User: A phenylalanine, one of several aromatic residues on the target's strands, marks this site on a putative lumazine-binding protein from bacterium A37T11.

The target sequence, possibly a single domain, is MKMIVTPLFSAFIIFTSFTASKADGKPSNVSAVNNTLAQYVATVTQGRADHLDQLFSDSFTQRINGSGKANTFNKSQTIGLLKANKNIQQQCTTTFSIVDENNGCSIAKVEMKYPSFTKVDYVTITKDEKGYQVSQVVTTFK

The starting minibinder, 94 residues long, is MIQELYLRLRAIRLELMAAAESGNFKAYMKENGDEIVDLMEKFVDEVKKRNEYTLQSIHILYSILANIAGYGQENGIDDELVEKVKEIVERVFE

This is the structural model for those sequences.
């Protein structure tokens, strides 16, 4: 009896910490922002690579802040990596939430906890004539 | 040379996943662990030497670390090997 014991049991649980905003003086389209954030998370954690051109703004940038070297990548470079990882499920525990918002700009924190490190994406979602799109990601590792 | 190292590391990532799926991960690491460490060290050195900090180069390093640590935890891989791989990956930013 040699069983494939726990091959891909990356217990993948998305906990949504969304709080529906009441109209208490902060104008926001909470469901649209949450939908954009969910699409981003599905892309980076589940390899969902459809509609990437609509997900990211044309001026999108990604930075990876390691120790002393910061590198900035554009939309085309980021989409290229995401397409190369299409359908690859990440073996991490993911949590995400909106941590701030003001005037059509929302900041989300996405934590992807792996056994030996955590990948943290700070995701900026902004509204323009094309709707809500991801306009910046800053990626760090801890 | 850096492209060839990258392609070998991509192949290694797939082999790690296949070994884990087939229940052969511990045997695979016993046979290949030293080569993987050596290739990762060479790749990090080439990335730094050539200033090739691409999304692909950073992603493959962390993907291999994620697989070794994750499957290793389930398959009794020596913590020393996991820590060595982590040290190599983190050196890319030093």
């Amino acid at each position: 009896m040699k069983m494939i014991v726990t091959p891909l049991f990356s217990a993948f649980i998305i906990f949504t910490s969304f709080t529906a905003s009441k109209a208490d003086g902060k104008p926001s389209n909470v469901s649209a922002v949450n939908n954009t954030l969910a699409q981003y998370v599905a892309t980076v954690t589940q390899g969902r690579a459809d509609h990437l051109d609509q997900l990211f703004s044309d001026s999108f940038t990604q930075r990876i802040n390691g120790s002393g070297k910061a590198n900035t990548f554009n939309k085309s470079q980021t989409i290229g990596l995401l397409k190369a990882n299409k359908n690859i499920q990440q073996q991490c525990t993911t949590t995400f939430s909106i941590v701030d918002e003001n005037n059509g700009c929302s900041i989300a924190k996405v934590e992807m906890k792996y056994p030996s490190f955590t990948k943290v994406d700070y995701v900026t979602i902004t509204k323009d004539e094309k709707g809500y799109q991801v306009s910046q990601v800053v990626t760090t590792f801890k | 040379m850096i492209q060839e190292l990258y392609l070998r590391l991509r192949a290694i990532r797939l082999e790690l996943m296949a070994a884990a799926e087939s229940g052969n991960f511990k045997a695979y690491m016993k046979e290949n662990g030293d080569e993987i460490v050596d290739l990762m060290e060479k790749f990090v050195d080439e990335v730094k030497k050539r200033n090739e900090y691409t999304l692909q180069s950073i992603h493959i390093l962390y993907s291999i670390l994620a697989n070794i640590a994750g499957y290793g935890q389930e398959n009794g891989i020596d913590d020393e090997l996991v820590e060595k791989v982590k040290e190599i990956v983190e050196r890319v930013f030093e």

How do they meet?

Advisor: That phenylalanine, target Phe117, meets the binder's third helix, while binder helices 1 and 4 add further contacts. All structures and binding effects here come from computation, not measurement. Each design mutates the binder and is compared with the best so far, the reference.

User: Is Tyr71 to Asp predicted to strengthen binding?

Advisor: No, predicted binding weakens greatly. On helix 3, Tyr71 lies against target Gln91 and hydrogen-bonds to it. Aspartate keeps the bond but loses the packing, suggesting that the ring's surface matters.

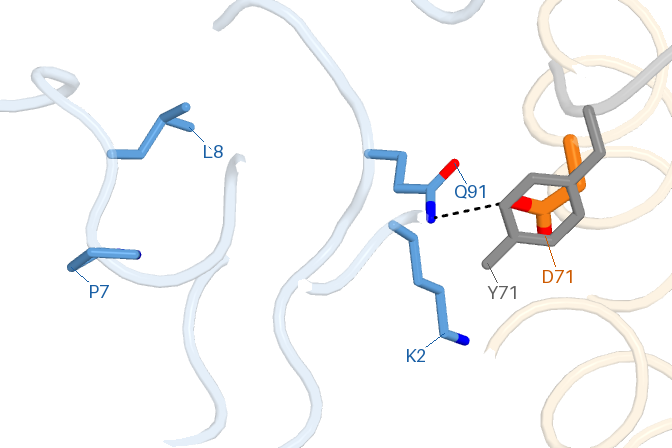
Tyr71 to Asp near target Gln91, with the old side chain gray, the new one orange and target residues blue. Only one of the repeated predictions is pictured each time, with dashes for its possible hydrogen bonds; the discussion ignores those that don't recur across predictions.

User: What is the computed verdict on Lys86 to Asn: tighter, looser or the same?

Advisor: Much looser. Lys86 reaches from helix 4 to hydrogen-bond with the backbone of target Ser116. Asparagine may be too short, though this design has no reliable placement from which to judge.

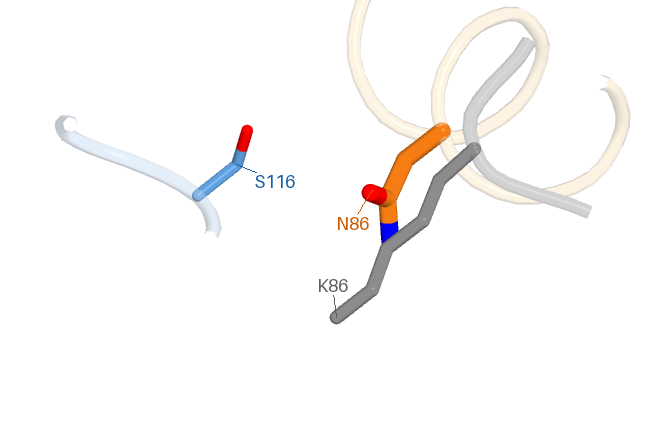
Lys86 to Asn, with target Ser116.

User: In the model, does His59 to Glu tighten or loosen the complex?

Advisor: It tightens the modelled complex and becomes the reference. Like histidine, this helix 3 glutamate rests on target Leu81, but it adds a hydrogen bond to target Asn85. Binder Arg10 also gains bonds to Asn85 and the Ala84 backbone, so the benefit may come from a polar network.

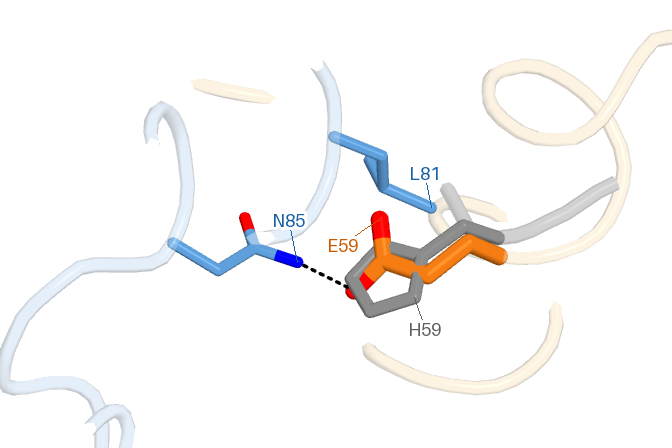
His59 to Glu, with target Leu81 and Asn85.

User: How does Ile58 to Thr alter predicted recognition of the target?

Advisor: Recognition worsens sharply. Both side chains touch target Ile64 and Phe141 from helix 3, so the contacts alone don't explain it. A smaller residue bearing a hydroxyl probably suits this greasy patch poorly.

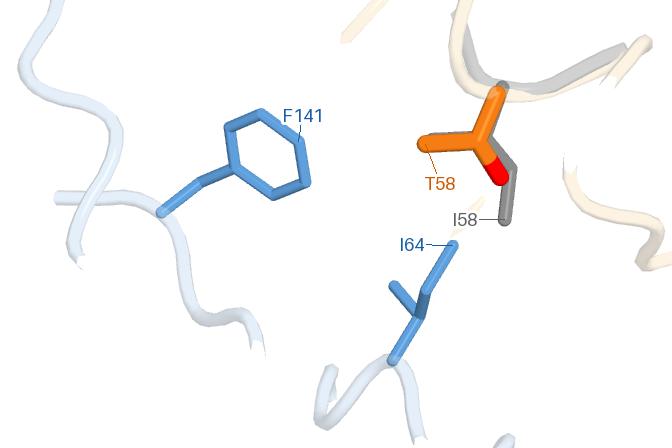
Ile58 to Thr, with target Ile64 and Phe141.

User: Explain what Arg13 to Met does to predicted binding.

Advisor: It impairs it. Arg13, on helix 1, hydrogen-bonds to target Asn85. Methionine has no donor to offer and only grazes target Ile88, which likely accounts for the decline.

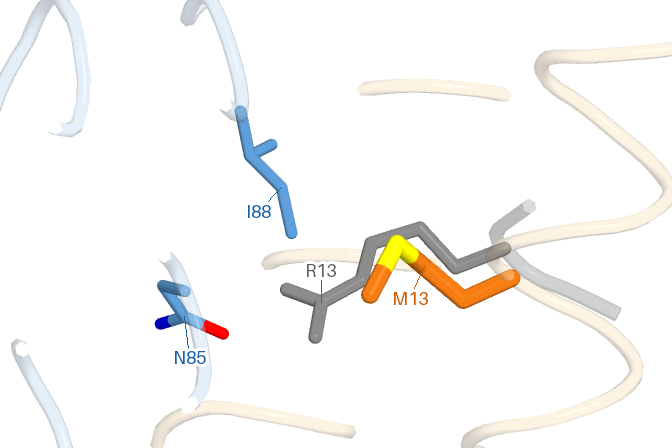
Arg13 to Met, with target Asn85 and Ile88.

User: Should Asn67 to Tyr bind more strongly than the reference?

Advisor: No, predicted binding weakens. Asn67, on helix 3, hardly reaches target Gln91. Tyrosine settles against it and bonds to the target's Gln89 backbone, but binder Tyr71 loses its own packing on Gln91. The rings may compete for space.

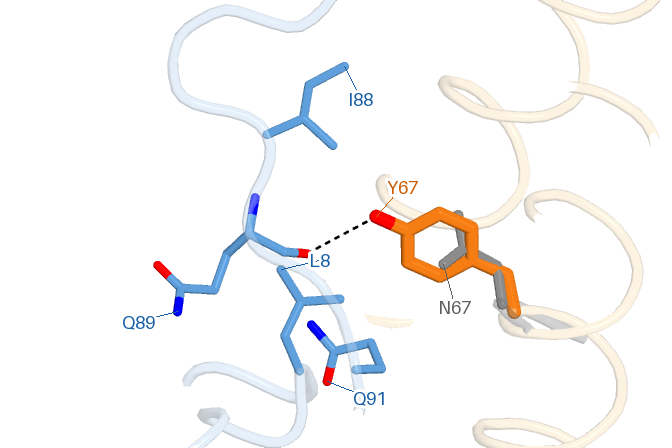
Asn67 to Tyr, with target Gln89 and Gln91.

User: Is Gly70 to Ser computed to be tighter, looser or the same?

Advisor: Tighter, and it is carried forward. Glycine leaves this helix 3 position barely in reach of target Gln91 and Pro115. Serine hydrogen-bonds to the Gln91 backbone and contacts Pro115, as binder Ala69 and Gln73 now do. A small hydroxyl seems to fit well here.

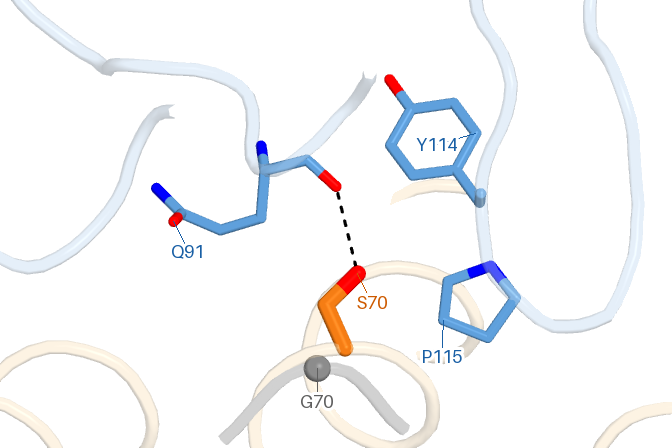
Gly70 to Ser, with target Gln91 and Pro115.

User: Does Tyr71 to Leu tighten or loosen the modelled complex?

Advisor: It loosens it. Leucine only brushes target Gln91, where tyrosine lies snugly, and binder Met17 loses contact with target Ile88. Together with the aspartate result, this suggests that neither polarity nor hydrophobicity alone replaces the ring.

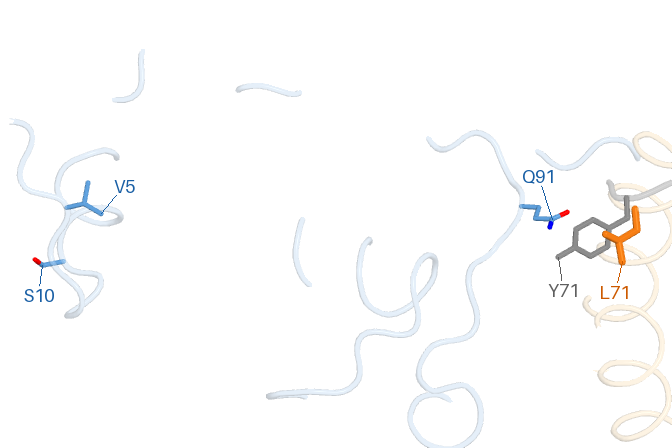
Tyr71 to Leu, with target Gln91.

User: How is Met17 to Trp expected to change recognition?

Advisor: Predicted recognition worsens. Met17 leans from helix 1 onto target Ile88, whereas tryptophan makes no lasting target contact. A flexible chain probably adapts to this loop better than a rigid ring system.

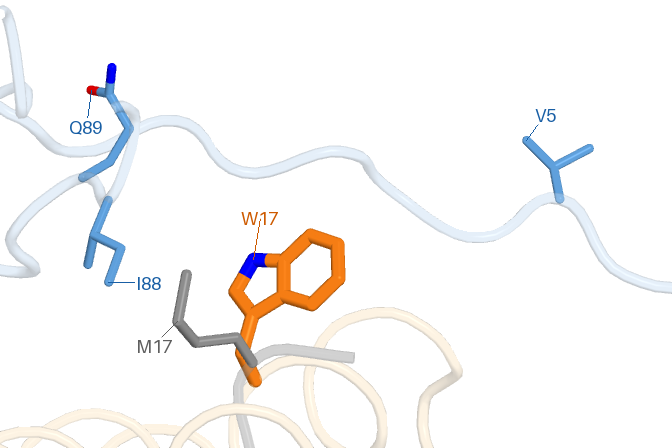
Met17 to Trp, with target Ile88 and Gln89.

User: What does Lys86 to Thr do to computed binding?

Advisor: It impairs it. Lysine both lies along target Ser116 and bonds to its backbone, while threonine scarcely reaches it. As with asparagine, length appears to be what is missing.

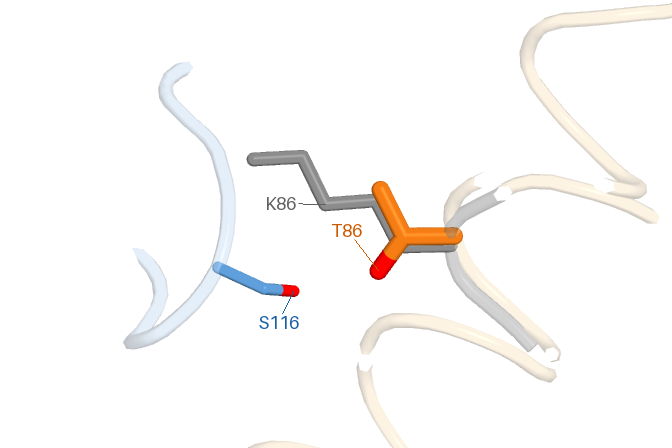
Lys86 to Thr, with target Ser116.

User: Do Glu21 to Lys and Tyr62 to Arg together strengthen predicted binding?

Advisor: No, it weakens greatly. In the reference, Glu21 on helix 1 grazes target Ile4, and Tyr62 on helix 3 nestles against target Phe117 and Phe141. A charge among those rings is plausibly costly, but the design's placement is uncertain and neither mutation is isolated.

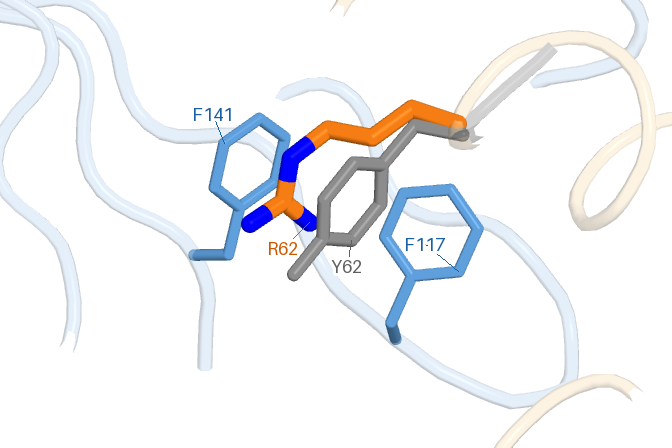
Tyr62 to Arg, laid onto the earlier design's pose, with target Phe117 and Phe141.

User: What is the predicted verdict on Arg10 to His with Arg13 to Thr?

Advisor: Much looser. Both helix 1 arginines bond to target Asn85, and Arg10 also to the Ala84 backbone. Their shorter replacements hold no steady contact, and binder Glu59 trades Asn85 for a salt bridge with target Lys119. Losing the network is the likely cause, though each mutation's share is unknown.

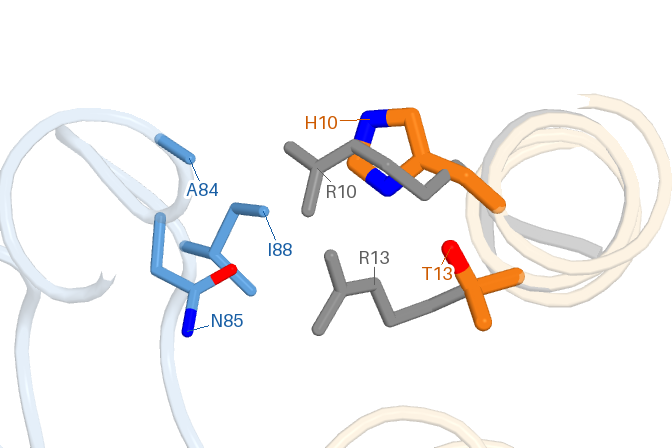
Arg10 to His and Arg13 to Thr, with target Ala84, Asn85 and Ile88.

User: In the model, does Ala66 to Gly tighten or loosen the complex?

Advisor: It tightens the modelled complex, giving a new reference. Alanine on helix 3 presses on target Tyr114 and Phe117, which glycine hardly touches. Binder Phe93 gains contact with target Phe141, while binder Ser70 loses Pro115. The contacts offer no clear explanation, though removing the methyl may relieve crowding.

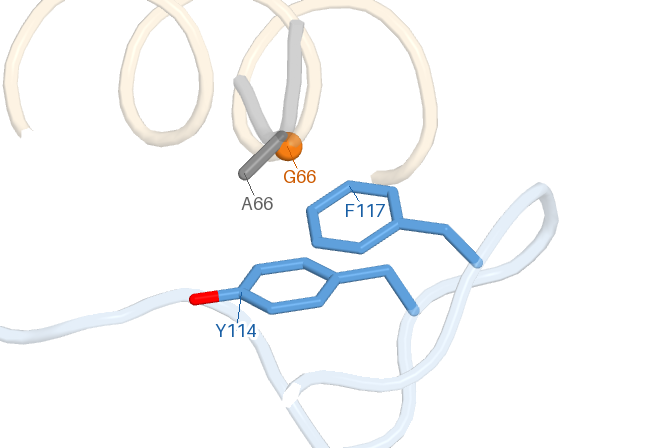
Ala66 to Gly, with target Tyr114 and Phe117.

User: How does Tyr62 to Trp affect predicted recognition?

Advisor: Recognition worsens. Tryptophan keeps target Phe117 and Phe141 and extends to Gln90, Tyr114 and Lys119, but binder Ile58 loses Phe141. The larger ring may gain its contacts at a neighbour's expense.

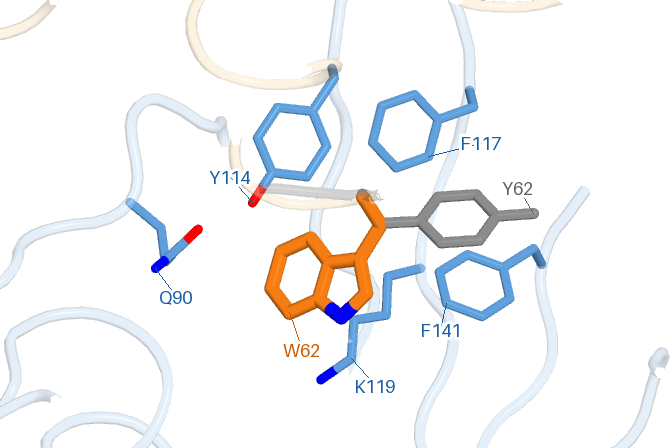
Tyr62 to Trp, with target Gln90, Tyr114, Phe117, Lys119 and Phe141.

User: Explain what Glu74 to Asp does to computed binding.

Advisor: It leaves it about unchanged, so the reference stays. Neither acid at this helix 3 position has a persistent target contact, so shortening it presumably matters little.

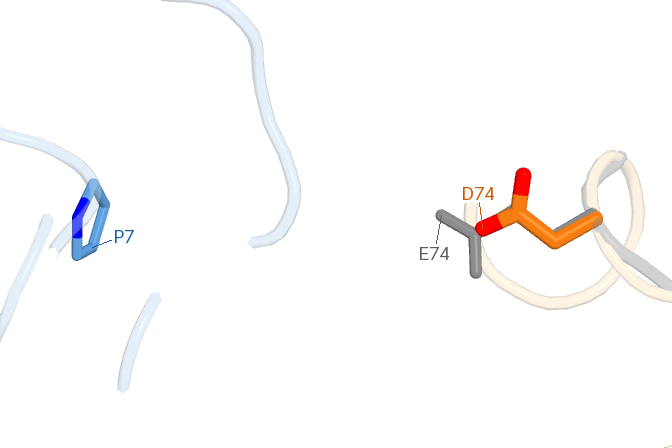
Glu74 to Asp, with target Pro7.

User: Are Ala69 to Ser and Phe93 to Leu together predicted to strengthen binding?

Advisor: Yes, predicted binding strengthens, and both are kept. On helix 3, alanine's contact with target Pro115 gives way to serine's hydrogen bonds with the side chain and backbone of target Ser116. On helix 4, leucine keeps phenylalanine's contact with target Gly66 and drops Phe141, while its backbone bonds to that of target Ser67, Gly68 and Lys69. Either mutation, or both, could be responsible.

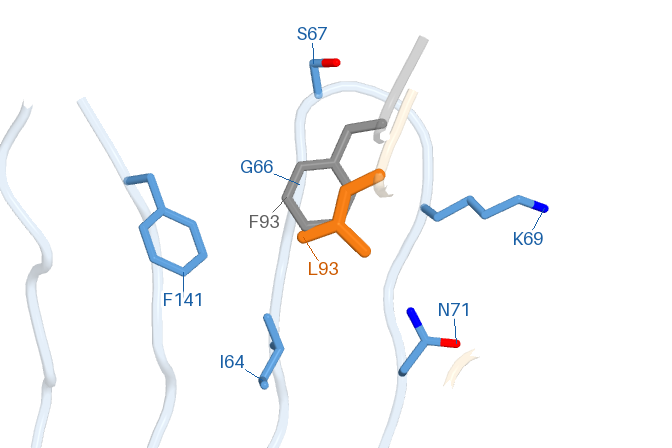
Phe93 to Leu, with target Gly66, Ser67, Lys69 and Phe141.

User: Which design is best overall?

Advisor: That last one, which carries Glu59, Gly66, Ser69, Ser70 and Leu93. It is predicted to bind far better than the start, with a confidently modelled interface.

Its sequence is MIQELYLRLRAIRLELMAAAESGNFKAYMKENGDEIVDLMEKFVDEVKKRNEYTLQSIEILYSILGNISSYGQENGIDDELVEKVKEIVERVLE

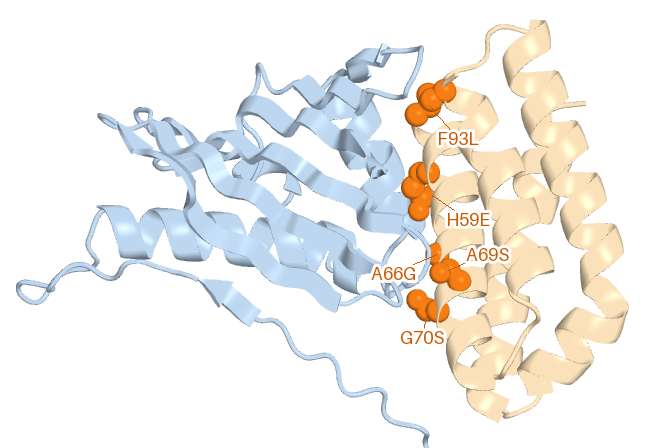
The final complex, with the target pale blue, the binder pale orange and side chains that differ from the start as orange spheres.

User: What does this target want from a binder?

Advisor: The predictions favor a nonpolar centre with polar edges. Binder Leu55, Ile58, Tyr62 and Leu65 cover target Ile64, Phe73, Leu81, Phe117 and Phe141, with glycine preferred over alanine at binder position 66. Target Asn85 favors long hydrogen-bonding partners, namely binder Arg10, Arg13 and Glu59, while flexible Met17 suits target Ile88. Target Gln91 favors binder Tyr71 and little Ser70, and target Ser116 the reach of binder Lys86. Binder Ser69 and Leu93 are supported only as a pair.

The predictions argue against shortening the long polar side chains at binder positions 10, 13 and 86, making position 58 polar, removing the ring at 71, or adding bulk at 17, 62 or 67, even where that bulk creates new contacts.